Substitutions in a minibinder against a Nocardioides SRPBCC protein

The target is an SRPBCC domain-containing protein from Nocardioides, possibly one domain of a longer chain. Its site is made mostly of loops, with parts of a strand and a helix, and mixes hydrophobic side chains with charges of both signs.

Target sequence: MDLSPIVVEQVVPVGPDAAFTAFTRDLGAWWDPRLTPDPATYTGVDLDPEVGGEVAMRHGDERFVWGRVSAWEPGVRYAQSFTLALDRAHPTSLEVTFAAEEGGTRVRLTHGGWTAENGHRRGTFGEWGLLLGRYAQHVAGAAG

The binder is an 88-residue helical protein that meets this site mainly through its fourth helix.

Starting binder sequence: SRALERALENLKEYMRQASPLISEEAWRRLEELEEAVAGAPGGEIAALKKVERKLAELREALGPVDDSAILRPLIVINYMEQQAEKRQ

Predicted structure:
Amino acid sequence: MDLSPIVVEQVVPVGPDAAFTAFTRDLGAWWDPRLTPDPATYTGVDLDPEVGGEVAMRHGDERFVWGRVSAWEPGVRYAQSFTLALDRAHPTSLEVTFAAEEGGTRVRLTHGGWTAENGHRRGTFGEWGLLLGRYAQHVAGAAG
Amino acid sequence: SRALERALENLKEYMRQASPLISEEAWRRLEELEEAVAGAPGGEIAALKKVERKLAELREALGPVDDSAILRPLIVINYMEQQAEKRQ
């Protein structure tokens, strides 16, 4: 059973502070609505911008909490617990780092925290590259 | 629930479009999954756990297919399980 982190990267054409803000503040705008409890009622993501803050999908009057902020370092690092499609008793983690480089910011997303208890679900998370691509397109559209 | 029924219908359509590659066993597992979903109208935790087991059995029978096909139903199932736990 492969329990290693899933890692994907994109370089986006903005500085680290803007890349961080777009990833976090605009999470609900670039997230794929098909990867939510109900695309028909999905209206966005509420992210409380502090360690311990909830990360919740909004569906009409309902909130679905799927993460809790574990790191909030503007322009450097965002992290949260991750329970979408997972048992809340055995959460995974999502970590996103932002590093300035020529042409913009290297954004690295790591989905880790795989254990014997949740590792059977690791294979279903093959779409992170596509999701980070949506984020990159969102950033590029806003920059243009 | 309507979200679960929609997710199941989307999975079924994926299988129809991949039909030359879908085994007879996978189609039988889909029928079992449909029965489990029909048996969970109130969203009770035990019924939802059965739906999850049947989805896992279907995934096993599908072989090397795109995992995105089952992630979406899993998101719905696990959401409904969380809602059921709040009611207990």

All structures and outcomes here are computed rather than measured, with each substitution's effect inferred from a predicted interface.

The first candidate carries Arg72Asn/Gln83Asp in helix 4 and is predicted to bind far more weakly than the starting design. Asn72 trades packing against target Arg34 and Leu35 for hydrogen bonds to that loop's backbone, while Asp83 puts a negative charge beside target Glu62. The lost packing, the repulsion or both could be responsible.

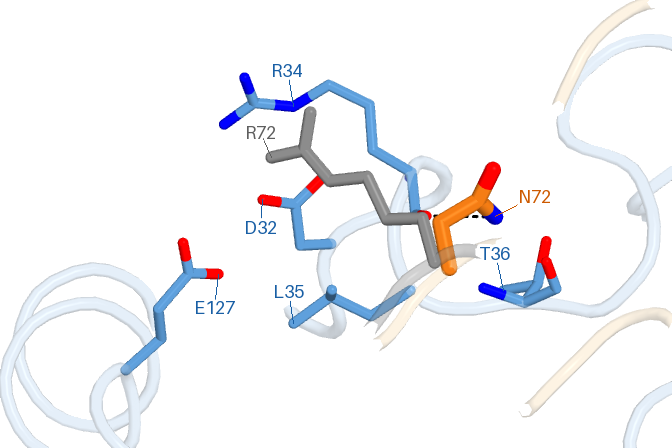
Arg72Asn, with the old side chain in gray, the new one in orange and target residues, including Arg34, Leu35 and Thr36, in blue. Here and below, any dashes link polar atoms that lie close in one sampled model; the text counts only contacts that most of the models share.

Asp67His/Tyr79Ile is predicted to bind more weakly than the start. In the loop before helix 4, residue 67 leaves target Gly123 and Thr124 for Glu127, and binder Ile70 also loses Thr124. Ile79 still meets target Pro37 and Phe64, though without an aromatic ring, so either change may be the costly one.

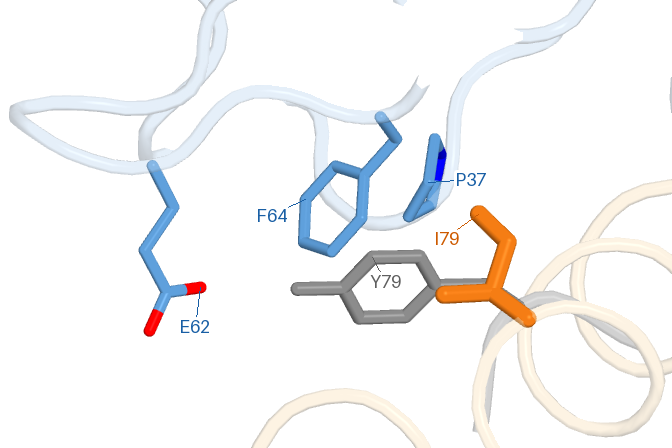
Tyr79Ile beside target Pro37, Glu62 and Phe64.

With Pro41Ala/Leu71Lys, predicted binding is weaker, and the start remains the current lead. Binder loop residue 41 has no stable target contact in either form. Leu71 in helix 4 rests against target Leu35, Thr124 and Phe125, whereas lysine keeps only Thr124 of these and forms a salt bridge with Glu127. The ion pair probably fails to repay the lost hydrophobic packing.

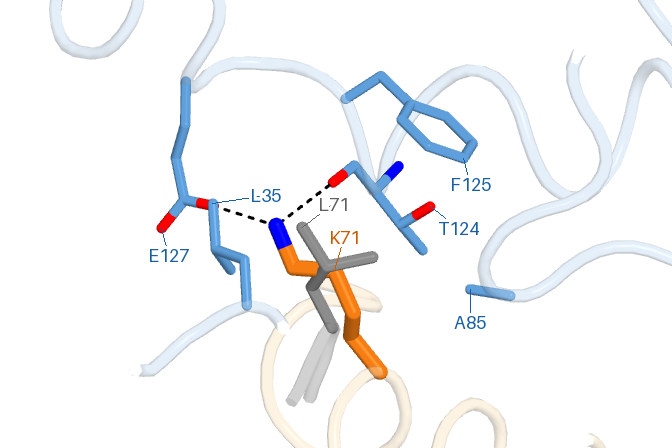
Leu71Lys among target Leu35, Thr124, Phe125 and Glu127.

Asn78Ser, in the middle of helix 4, is predicted to bind more tightly and becomes the current lead. Both side chains touch target Ala85, but the hydrogen bond moves from the backbone of target Leu86 to that of Ala85. Binder Gln82 also gains contact with target Val65, suggesting that the shorter serine lets the helix settle more snugly.

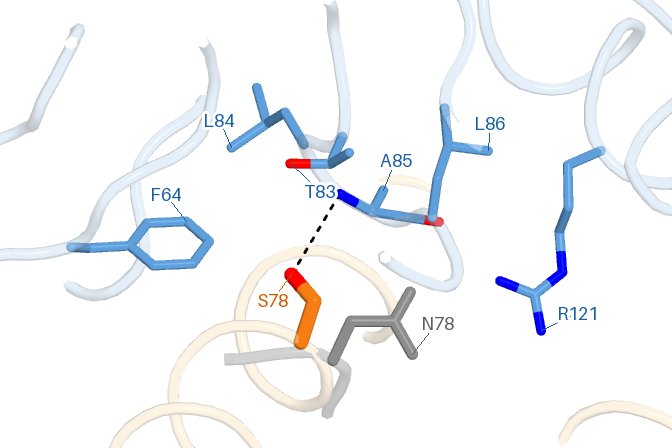
Asn78Ser next to target Leu84, Ala85 and Leu86.

Adding Asp67Ser/Tyr79Phe tightens predicted binding, and both substitutions are carried forward. Ser67 keeps contact with target Thr124 and hydrogen bonds to the Gly126 backbone, while binder Ser68 gains a bond to target Glu127. Phe79 preserves the ring's packing against target Pro37 and Phe64 and adds Glu62. Removing an acid near Glu127 may help, though this pair cannot separate the two effects.

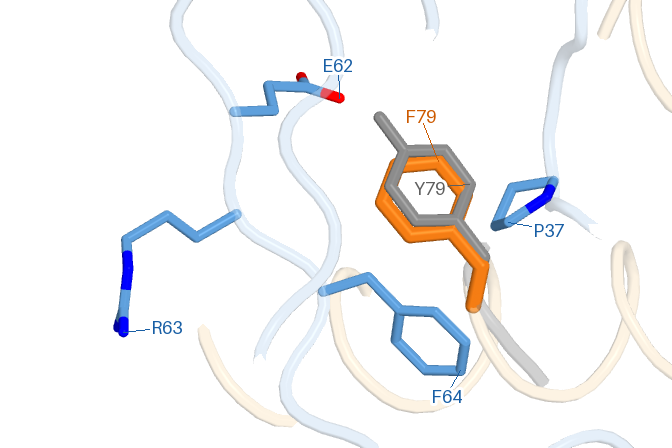
Tyr79Phe with target Pro37, Glu62 and Phe64.

The Ala7Gly/Gly63Arg candidate is predicted to bind more tightly and takes over as the current lead. Residue 7 in helix 1 has no lasting target contact before or after. In helix 3, Arg63 supplies contacts that glycine lacked, lying against target His120, hydrogen bonding to it and bonding through its own backbone to target Arg121. Binder Asn10 also gains bonds to target Pro37 and Asp38, while binder Glu52 loses its salt bridge to Arg121. The benefit could come from the arginine or from this wider adjustment.

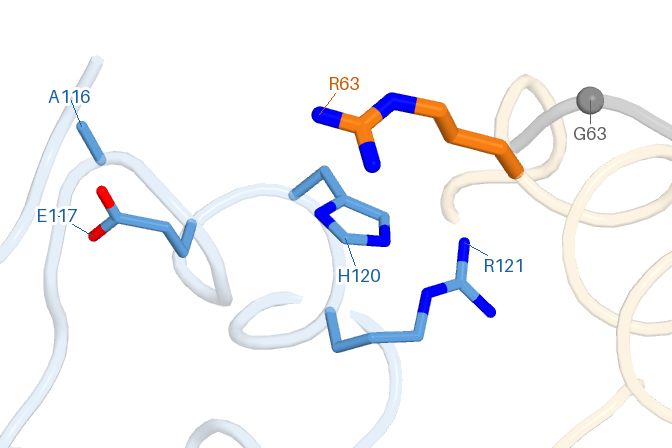
Gly63Arg near target His120 and Arg121, with the old binder laid onto the new pose.

Leu71Ala/Leu74Lys, both in helix 4, is predicted to bind far more weakly than the current lead. Alanine gives up the leucine's contact with target Phe125 and only grazes Thr124. Leu74 lies against target Ala85 and Arg121, where lysine brings a like charge next to the arginine. Lost packing and repulsion plausibly both contribute.

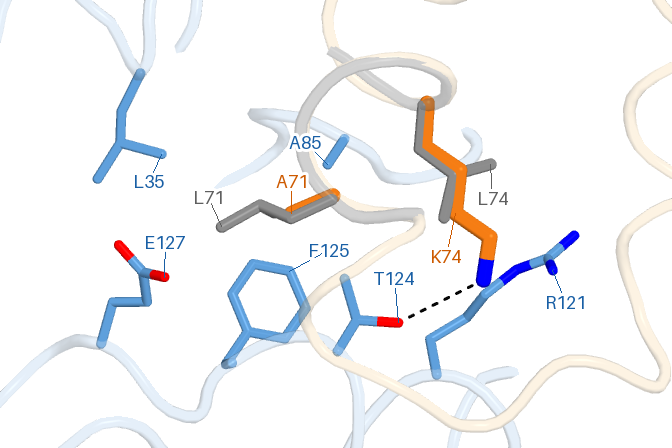
Leu71Ala/Leu74Lys among target Ala85, Arg121, Thr124 and Phe125.

For Leu74Arg/Val76Phe, the prediction is much weaker binding. Arg74 retains the leucine's partners and hydrogen bonds to target Thr124, but again sets a positive charge beside target Arg121. Phe76 touches target Pro37 as valine does. The ring's bulk may matter, but two large setbacks with a cation at binder position 74 point toward repulsion.

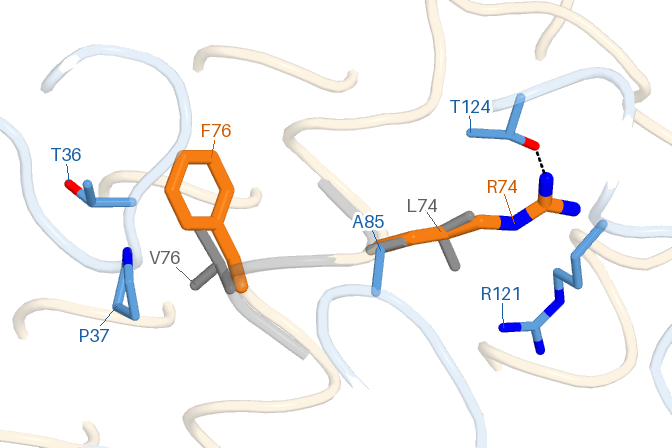
Leu74Arg/Val76Phe with target Pro37, Ala85, Arg121 and Thr124.

Ser67Arg/Glu85Trp leaves predicted binding about the same and is not kept. In the current lead, Ser67 now only brushes target Gly123 and Thr124, and arginine does likewise. Near the end of helix 4, Trp85 replaces a salt bridge to target Arg88 with packing against it, possibly an even exchange.

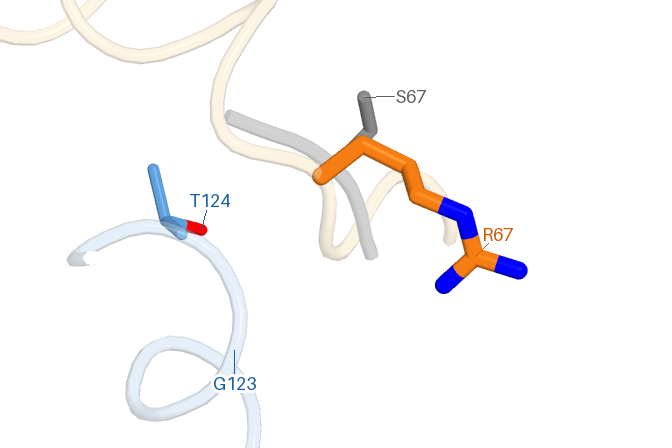
Ser67Arg beside target Gly123 and Thr124.

Ser67Asn/Gln82Tyr is predicted to bind about as tightly as the current lead, which stays. Asn67 remains at the fringe of the interface. Tyr82 keeps the glutamine's packing against target Phe64 and Val65 but loses its hydrogen bond to the Val65 backbone, so that bond appears replaceable.

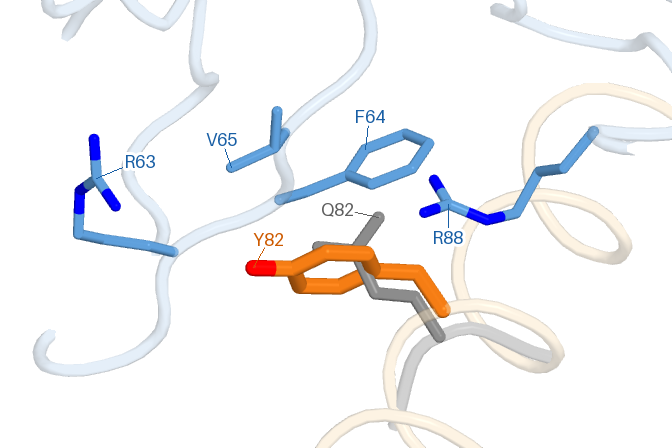
Gln82Tyr against target Phe64 and Val65.

Arg6His/Arg87Met makes no appreciable difference to predicted binding and is set aside. In helix 1, His6 holds target Asp38 by a hydrogen bond instead of a salt bridge. At the end of helix 4, Met87 gives up a salt bridge to target Glu62, which seems to contribute little.

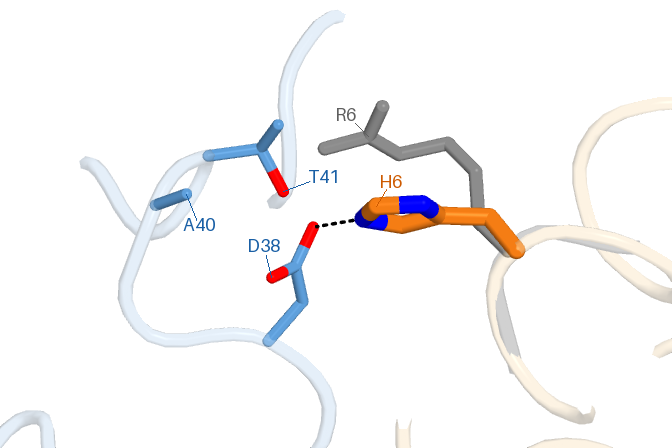
Arg6His near target Asp38, Ala40 and Thr41.

Arg6Glu, on its own, is predicted to bind far more weakly. The salt bridge to target Asp38 becomes an encounter between two acids, and binder Asn10 loses its bonds to target Pro37 and Asp38. Since histidine is tolerated here, the likely cause is repulsion that unsettles helix 1, more than the missing arginine.

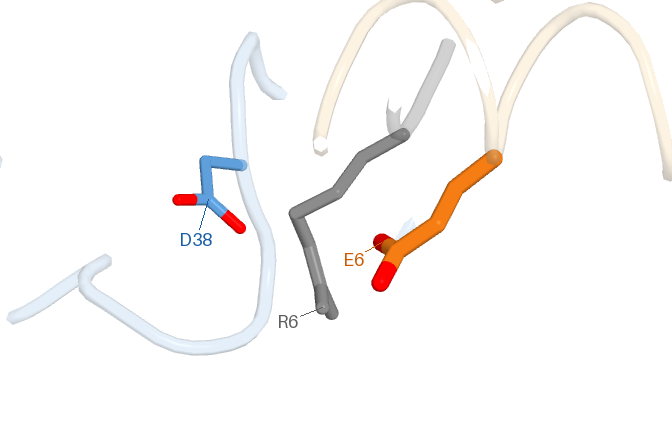
Arg6Glu and target Asp38, with the old binder laid onto the new pose.

With Ile75Phe in helix 4, the binder is predicted to bind more weakly. Either side chain touches target Leu35, Thr36, Pro37, Leu84 and Ala85, and only a bond from binder Gln83 to target Glu62 disappears. The contacts do not readily explain the result, though the larger, flat ring may fit less well between the two target loops.

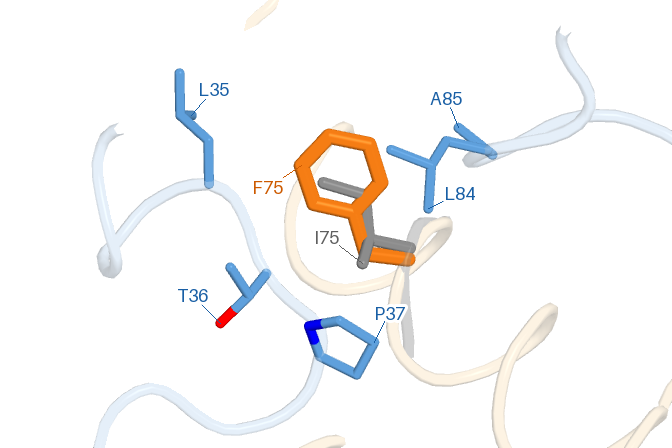
Ile75Phe among target Leu35, Thr36, Pro37, Leu84 and Ala85.

Phe79Tyr restores the starting residue, and predicted binding is essentially unchanged, so the current lead keeps phenylalanine. Both rings lie against target Pro37 and Phe64. The hydroxyl seems unimportant here, hinting that the earlier gain from Asp67Ser/Tyr79Phe owes more to position 67, although the binder has changed since.

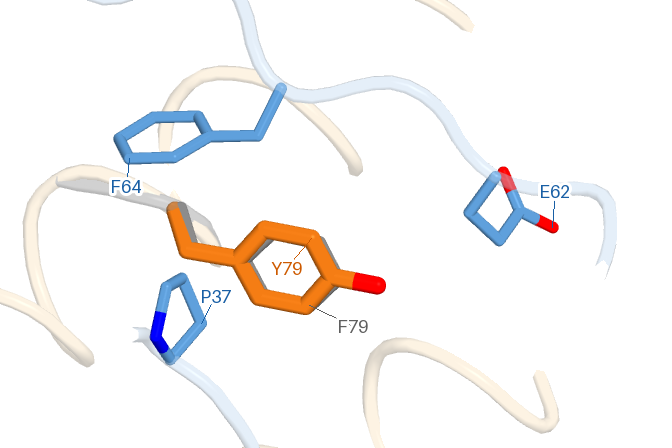
Phe79Tyr beside target Pro37, Glu62 and Phe64.

Arg63Lys/Glu85Arg is predicted to bind much like the current lead and is not adopted. Lys63 loses the hydrogen bond to target His120 but keeps the packing and its backbone bond to target Arg121, which may be enough. Arg85 turns the salt bridge with target Arg88 into a like-charge contact, apparently tolerable at this end of the helix.

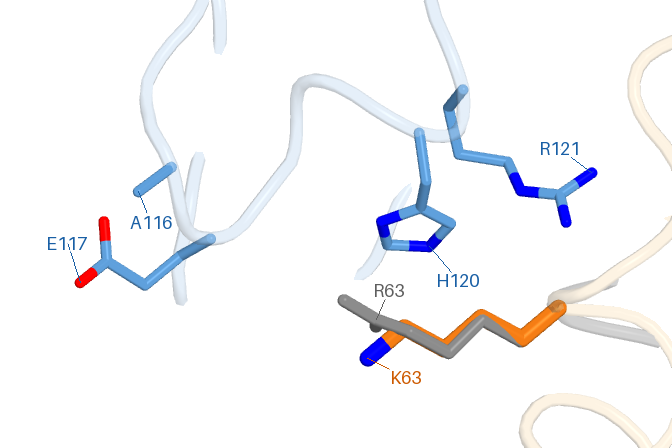
Arg63Lys near target Glu117, His120 and Arg121.

For Leu71Ile/Ser78Asp, predicted binding holds roughly level, and the current lead stands. Isoleucine preserves the packing against target Thr124 and Phe125. Asp78 bonds to the target Ala85 backbone as serine does and also touches target Phe64, so each replacement seems to do its predecessor's job.

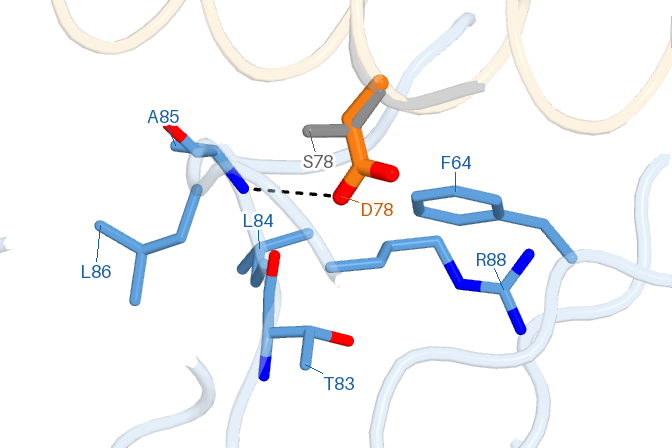
Ser78Asp with target Phe64, Ala85 and Leu86.

Glu24Arg/Leu71Ile brings no real change in predicted binding and is not carried forward. Residue 24 in helix 2 makes no persistent target contact with either charge. Ile71 again matches the leucine against target Thr124 and Phe125, suggesting that either aliphatic side chain serves.

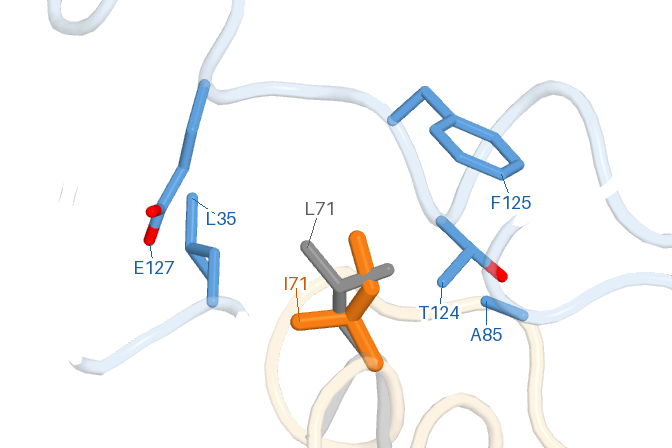
Leu71Ile among target Leu35, Thr124 and Phe125.

The best design overall carries Ala7Gly/Gly63Arg/Asp67Ser/Asn78Ser/Tyr79Phe. It is predicted to bind far more tightly than the start, with a confidently modelled interface.

Final binder sequence: SRALERGLENLKEYMRQASPLISEEAWRRLEELEEAVAGAPGGEIAALKKVERKLAELREALRPVDSSAILRPLIVISFMEQQAEKRQ

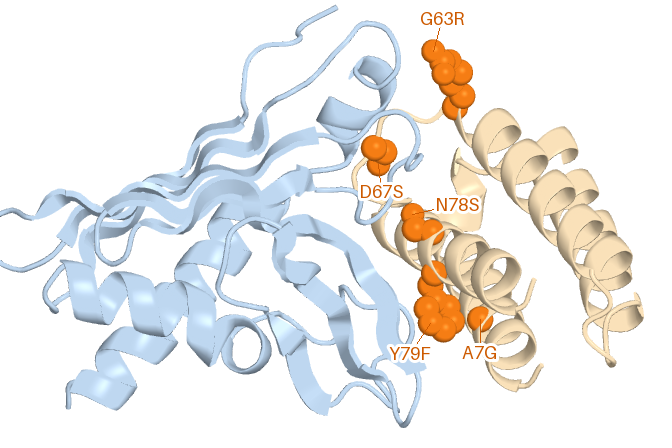
The whole final complex, with the target in pale blue, the binder in pale orange and side chains that differ from the start as orange spheres.

The predictions favor a binder with a hydrophobic face along helix 4. That means leucine or isoleucine at 71 against target Thr124 and Phe125, leucine at 74 beside target Arg121, isoleucine at 75 between the target loops, and phenylalanine or tyrosine at 79 against target Pro37 and Phe64. Around this face, they favor a short polar residue at 78 that bonds to the target Ala85 backbone, arginine or lysine at 63 against target His120, and arginine or histidine at 6 facing target Asp38. Binder position 67 accepts serine, asparagine or arginine, and positions 82, 85 and 87 tolerate the changes tried.

The clearest things to avoid in the binder are glutamate at 6 and phenylalanine at 75, each tested alone. Paired substitutions also argue against a positive charge at 74, alanine or lysine at 71, and the combinations Arg72Asn/Gln83Asp and Asp67His/Tyr79Ile.